Nanobody design against a DUF2171 domain-containing protein

Target, a DUF2171 domain-containing protein from Actinomycetota (possibly one domain of it): MTADPVSWLMIEPGWIVVDKNGKRVGKVKEVLGEREADIWDGLTVSGDYVPAEDVAEIVEGRITLSR

Starting nanobody (VHH): QVQLVETGGGLVQPGGSLRLSCTASGFTLYNARARWVRQAPGKGLEWLSGIEAGSDSTTYADSVKGRFTISRDNAKNTLYLQMNSLQPDDTAVYFCAALVFPDGSSFYSGSPEKYWGQGTQVTVSS

In silico complex, binder last:
Amino acid sequence: MTADPVSWLMIEPGWIVVDKNGKRVGKVKEVLGEREADIWDGLTVSGDYVPAEDVAEIVEGRITLSR
Amino acid sequence: QVQLVETGGGLVQPGGSLRLSCTASGFTLYNARARWVRQAPGKGLEWLSGIEAGSDSTTYADSVKGRFTISRDNAKNTLYLQMNSLQPDDTAVYFCAALVFPDGSSFYSGSPEKYWGQGTQVTVSS
């Protein structure tokens, strides 16, 4: 089923992160950024940093990386 | 101890130029994700420009693209913002900020910590 894209502001800890091939990388631990200024730095996923630029798609509950 | 210190602010006439510096200590700036942000009087924070960790890849807000240039001198561990064609609405406190990784890696290793400088005032007025 196709899900509608959402803003990075909707991301919550526990969302599933997959690579470009759909293989699970981990879960969101922390969303890094300045919400009031709409500055998104990225995420931590299982203790490692994922830059915002490596995120290809955000849907509710799932984030897909470009790599 | 991690520290970011901005310098180079001041009073400049409309149409003028100014270069801000942000000297980092306690970490290697090349391995950090760094940015410039400003806050005009009575307004919120506005992101201006960023430079990626471990590369020379840069990005700019539309409001400053073509006028501002971010750069980094790794030998001096210093981030710069060259500001040209300044106008009165560029008046603000300018901050540098960085995401600093625990092991000094510029990539997917570890959780970063965010640090801010204290800011430097830029006033554009005749």

The site is acidic and lies mostly on strands, which supply target Glu30, Leu32, Glu34, Ile39, Asp41, Thr44, Asp48, Tyr49 and Pro51. Ala37 and Glu53 are helical, and Gly47 is in a loop. The starting binder meets the site through CDR3, two CDR1 arginines, and framework Trp47 and Trp116.

Numbering is sequential along each chain and follows no antibody scheme. All structures here are predicted, and each outcome comes from comparing modelled interfaces, with nothing measured. Every round changes binder residues in the reference, meaning the best design so far, and changes carry forward only where stated.

1. Ser111Tyr + Pro112Leu changes two CDR3 neighbours. Ser111 grazes target Thr44 and Gly47, while Pro112 rests against target Leu32 and Tyr49. Predicted affinity falls. The variant cannot be placed reliably on the target; the larger side chains may crowd the interface, but their effects cannot be separated.

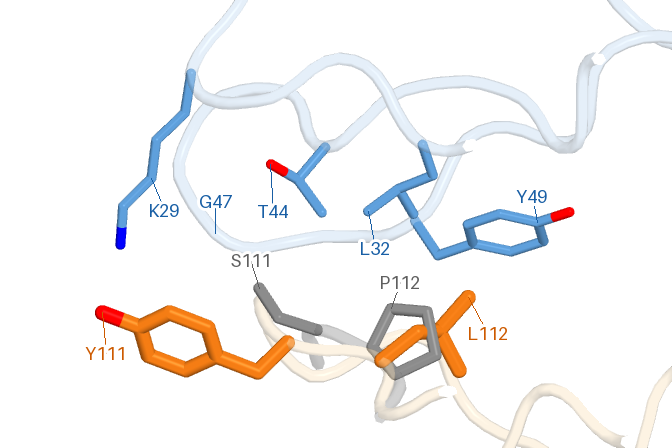
Ser111Tyr + Pro112Leu is overlaid on the reference pose, with old side chains in gray, new ones in orange, and target Lys29, Leu32, Thr44, Gly47 and Tyr49 in blue. Each close-up shows one of several predicted models, with close polar atoms joined by dashes; some don't hold up in repeat predictions, and the text doesn't count them.

2. Tyr108Ser removes a CDR3 ring that lies against target Tyr49 and Pro51. Predicted affinity is about the same. Ser108 makes no lasting contact, and binder Pro112 loses its packing against target Tyr49. The contacts do not explain why these losses are tolerated.

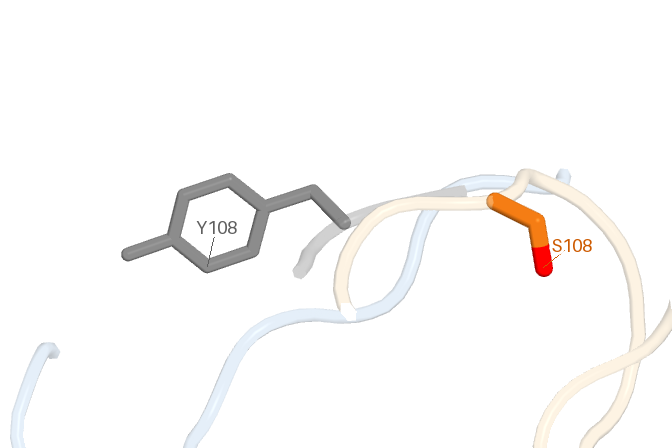
Tyr108Ser is shown with the old binder overlaid on the new pose.

3. Ala53Pro alters a CDR2 residue with no consistent target contact. The variant performs on a par with the reference in silico. Proline makes no such contact either, which suggests that this position contributes little directly.

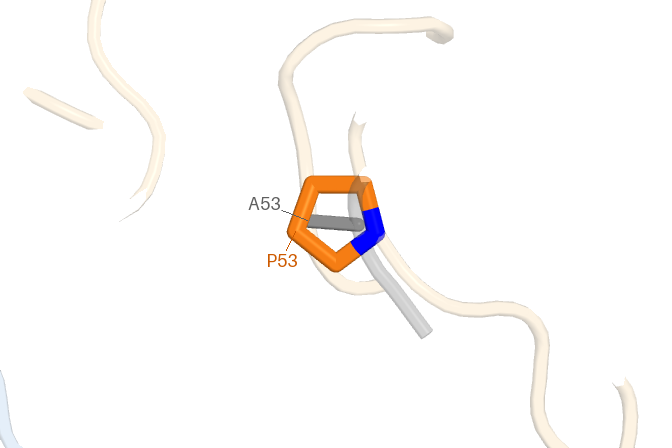
Ala53Pro is shown with no target residue near enough to draw.

4. Ser109Arg replaces a CDR3 serine that just reaches target Asp48. This design is expected to be a stronger binder and becomes the reference. Arg109 also only brushes Asp48, so the gain may reflect longer-range attraction between its positive charge and the acidic surface.

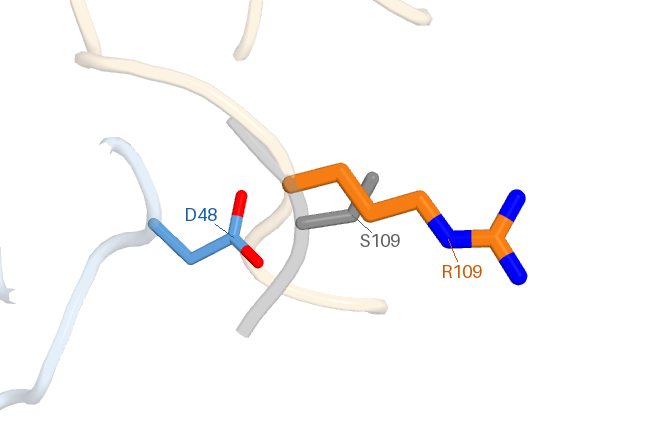
Ser109Arg is shown beside target Asp48.

5. Leu99His changes the CDR3 leucine that sits against target Asp41 and Tyr49. Predicted affinity falls sharply. No dependable pose emerges, but a polar ring is probably a poor substitute for aliphatic packing against Tyr49.

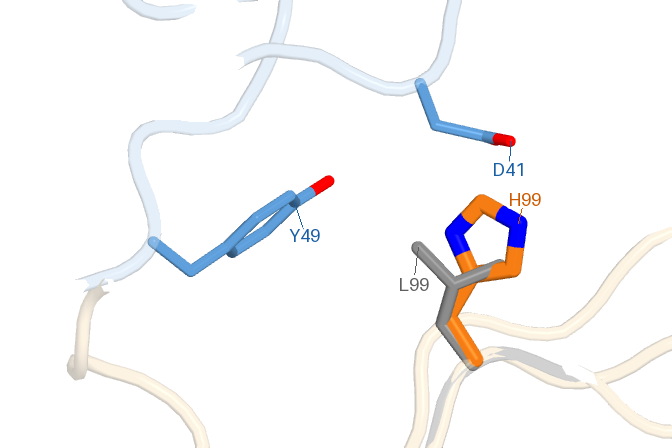
Leu99His is overlaid on the reference pose near target Asp41 and Tyr49.

6. Pro112Thr replaces the CDR3 proline touching target Leu32 and Tyr49. The variant is predicted to bind far more weakly, and its placement is uncertain. Proline offers both a compact nonpolar surface and a restrained backbone, and threonine may forfeit either advantage.

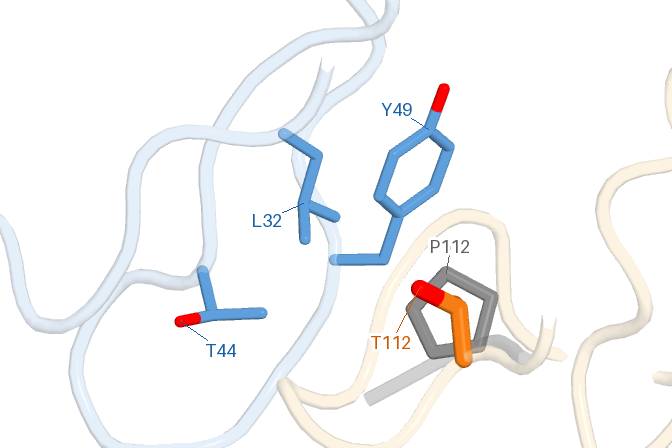
Pro112Thr is overlaid on the reference pose near target Leu32, Thr44 and Tyr49.

7. Arg109Trp puts an aromatic side chain where the CDR3 arginine skims target Asp48. It underperforms in silico. With no trustworthy pose to inspect, lost positive charge and the bulk of the indole are both plausible causes.

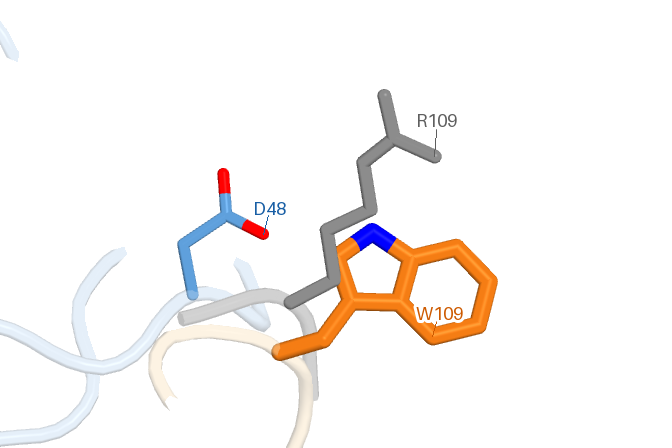
Arg109Trp is shown with target Asp48.

8. Leu99Asn places a small amide at the CDR3 position that contacts target Asp41 and Tyr49. The result is expected to be a much weaker binder. Its binding geometry is unresolved, but together with histidine it suggests that this position needs leucine's hydrophobic character or shape.

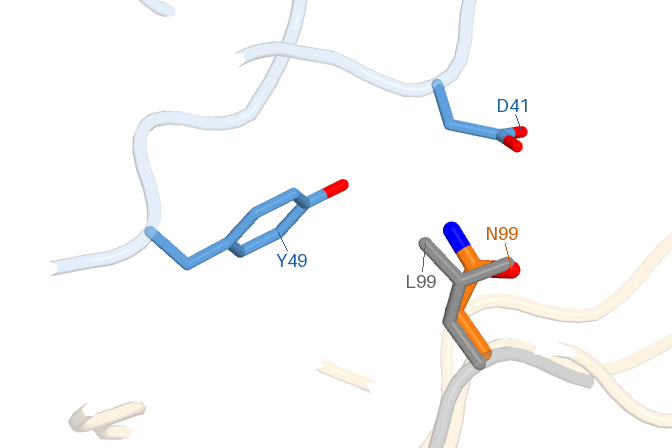
Leu99Asn is shown with target Asp41 and Tyr49.

9. Tyr108Gln + Pro112Met changes two CDR3 residues. In the current reference, Tyr108 lies against target Tyr49 and Pro51 and shares a backbone hydrogen bond with Tyr49, while Pro112 meets target Leu32 and Tyr49. Predicted affinity falls steeply, and no reliable pose is found. Round 6 suggests that losing the proline could be enough, though glutamine may contribute.

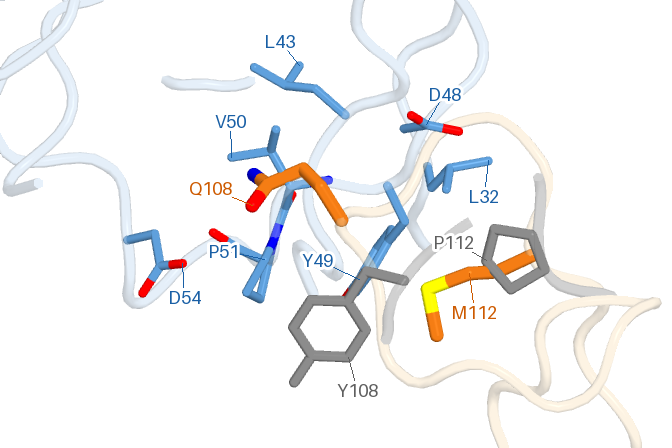
Tyr108Gln + Pro112Met is overlaid on the reference pose, with target residues including Leu32, Tyr49 and Pro51.

10. Gly110His adds a side chain to a CDR3 residue whose backbone hydrogen-bonds to target Asp48 and to the backbone of target Gly47. The variant is predicted to bind more weakly. His110 only grazes those residues. Binder Arg33 gains packing against target Asp41, but binder Arg33 and Tyr108 lose their hydrogen bonds to target Tyr49, and binder Val37 loses contact with target Ile39. A side chain here probably keeps the loop from lying close to the target.

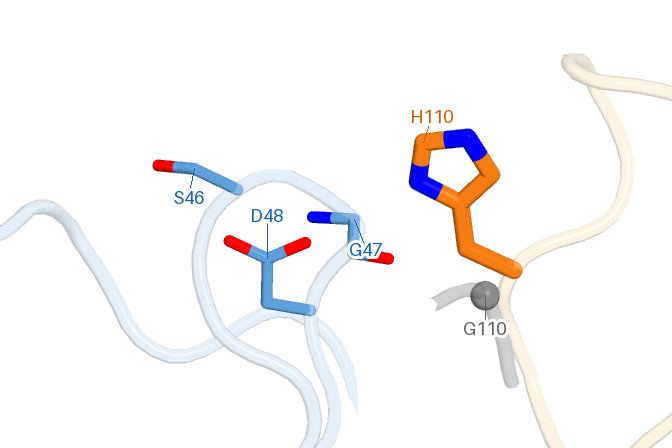
Gly110His is shown with target Ser46, Gly47 and Asp48.

11. Tyr108Val exchanges the CDR3 ring on target Tyr49 and Pro51 for a short, branched side chain. Predicted affinity falls. Val108 keeps the backbone hydrogen bond to Tyr49 but loses the packing. Also gone are binder Val37's contact with target Ile39 and binder Gly110's hydrogen bond to target Asp48. Since serine was tolerated in the starting design, ring loss alone is an incomplete explanation; branching or the changed background may matter.

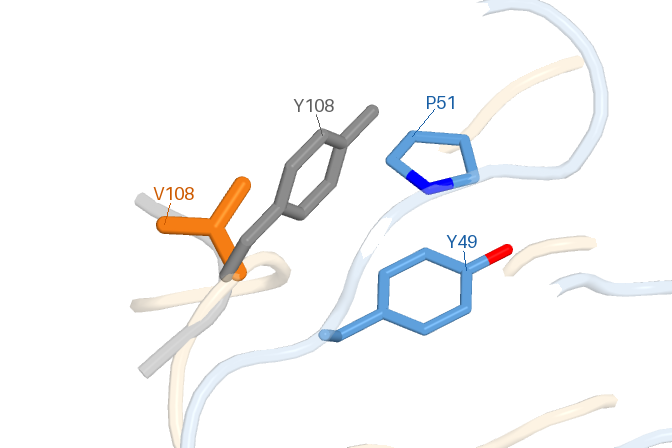
Tyr108Val is shown with target Tyr49 and Pro51.

12. Tyr108Phe + Ser111Gly removes two CDR3 hydroxyls, from the tyrosine on target Tyr49 and Pro51 and from a serine that now hydrogen-bonds to target Glu30. The pair underperforms in silico. Phe108 merely brushes target Gly47, and Gly111 has no stable contact. Binder Arg33 gains packing against target Asp41 but loses its hydrogen bond to target Tyr49, and the Val37 and Gly110 contacts lost in round 11 disappear again. The loop seems to shift, and either change could be responsible.

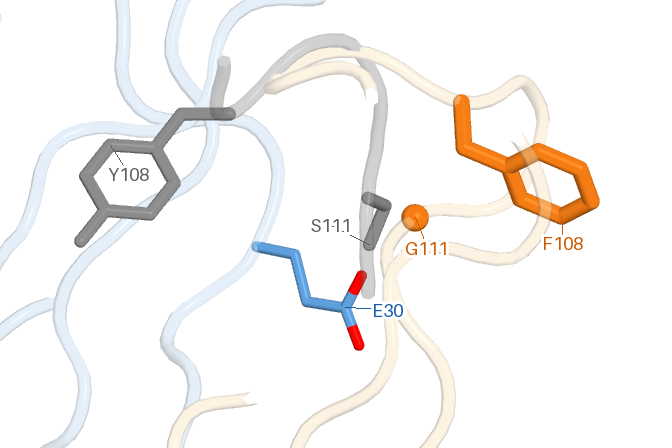
Tyr108Phe + Ser111Gly is shown near target Glu30, with the old binder overlaid on the new pose.

13. Arg33Lys + Arg35Tyr changes both CDR1 arginines. Each forms a salt bridge with target Asp41; Arg33 also pairs with target Glu53 and meets target Tyr49 through packing and a hydrogen bond. Predicted affinity rises greatly, and this becomes the reference. Lys33 keeps the Glu53 salt bridge and lies against target Tyr49 and Pro51. Tyr35 rests on Asp41 and hydrogen-bonds to it, and binder Gly110 gains a backbone hydrogen bond with target Tyr49. A closer fit may outweigh the lost salt bridges, though neither change can be credited alone.

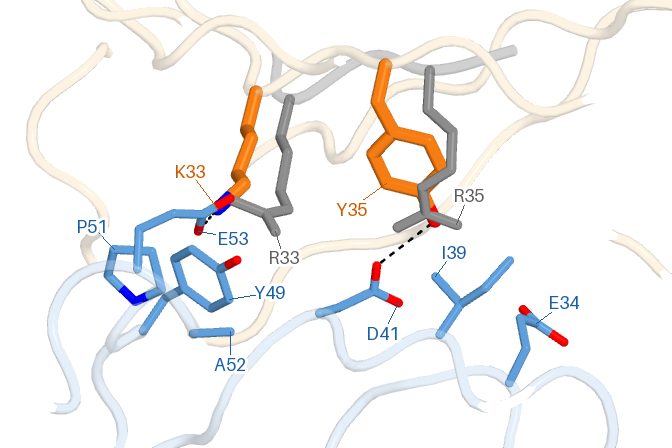
Arg33Lys + Arg35Tyr is shown with target residues including Asp41, Tyr49, Pro51 and Glu53.

14. Leu29Val shortens a CDR1 residue that has no persistent contact with the target. It outperforms the reference in silico and is carried forward. Val29 also stays off the target, but binder Arg109 now forms a salt bridge with target Asp48. The effect is presumably indirect, perhaps through the way the loops settle.

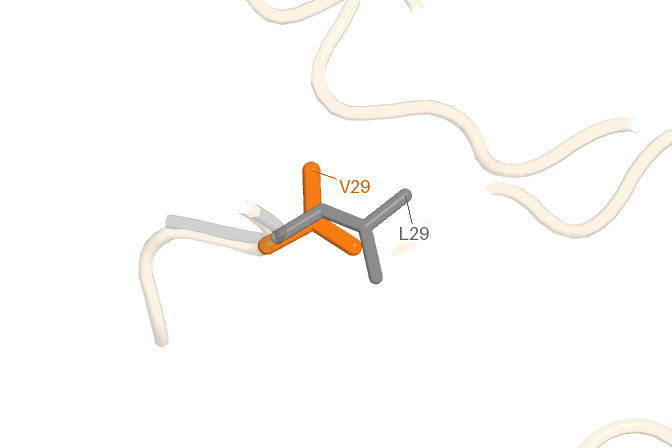
Leu29Val is shown with no target residue in drawing range.

15. Thr59His + Arg109Asn changes a CDR2 threonine that lightly touches target Glu53 and the CDR3 arginine paired with target Asp48. Predicted affinity holds roughly level, so the reference stays. His59 packs against Glu53, whereas Asn109 only skims Asp48. The new contact may offset the lost salt bridge, or both effects may be small.

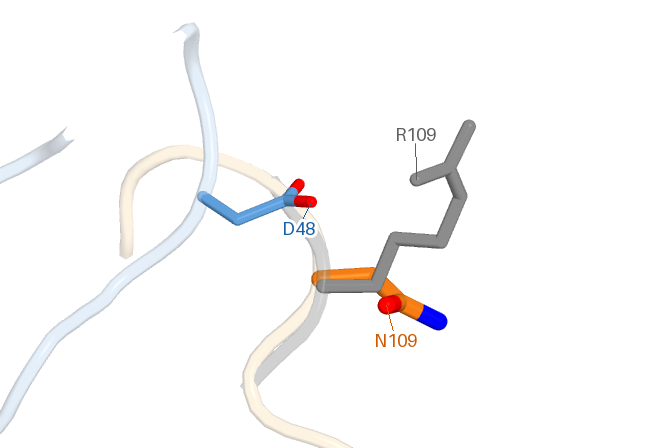
Arg109Asn is shown beside target Asp48.

16. Gly110Tyr puts a ring on the CDR3 glycine whose backbone now hydrogen-bonds to target Gly47, Asp48 and Tyr49. This design is expected to be a weaker binder. Tyr110 makes only glancing contact with Gly47 and Tyr49. Binder Arg109 loses its salt bridge, although binder Lys33 picks up packing against target Pro51. As with histidine, bulk probably obstructs the close approach of the backbones.

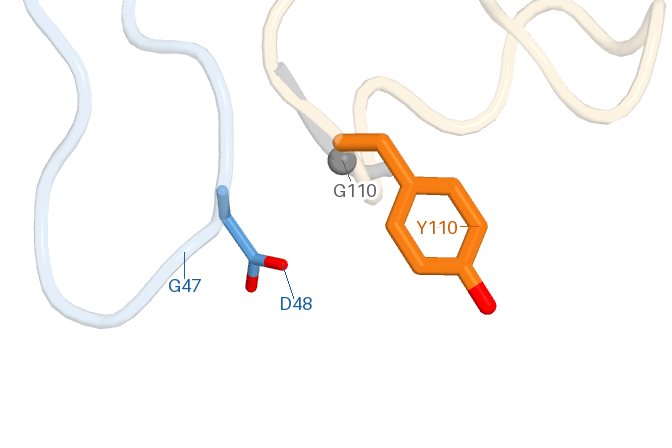
Gly110Tyr is shown with target Gly47 and Asp48.

The best design overall is that of round 14, carrying Leu29Val + Arg33Lys + Arg35Tyr + Ser109Arg. It is predicted to bind far more tightly than the starting nanobody, and its interface is modelled with confidence.

Final sequence: QVQLVETGGGLVQPGGSLRLSCTASGFTVYNAKAYWVRQAPGKGLEWLSGIEAGSDSTTYADSVKGRFTISRDNAKNTLYLQMNSLQPDDTAVYFCAALVFPDGSSFYRGSPEKYWGQGTQVTVSS

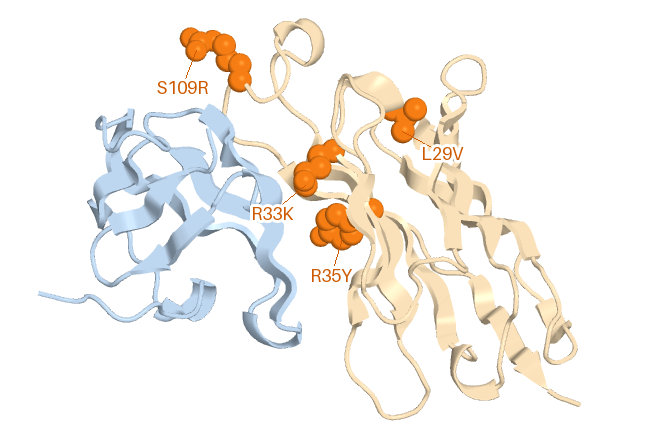
The final complex is shown with the target in pale blue, the binder in pale orange, and side chains that differ from the start as orange spheres.

The predictions favor a binder that packs closely around target Tyr49 and offers polar partners to the surrounding acids. In CDR3, that means hydrophobic Leu99, rigid Pro112, and Gly110, whose backbone bonds to target Gly47 through Tyr49. Binder Tyr108 adds packing and a backbone bond, and no replacement improves on it. Arginine suits position 109 beside target Asp48, although asparagine is tolerated together with binder His59.

In CDR1, the predictions favor Lys33 and Tyr35 as a pair, facing target Glu53 and Asp41, with the smaller Val29 away from the interface. Binder Ser111 and Lys114 supply further polar contacts, and framework Leu45, Trp47 and Trp116 add packing, but none of these is tested alone. The changes to avoid, by the same predictions, are polar residues at 99, bulky ones at 110, valine at 108, tryptophan at 109 and loss of the proline at 112.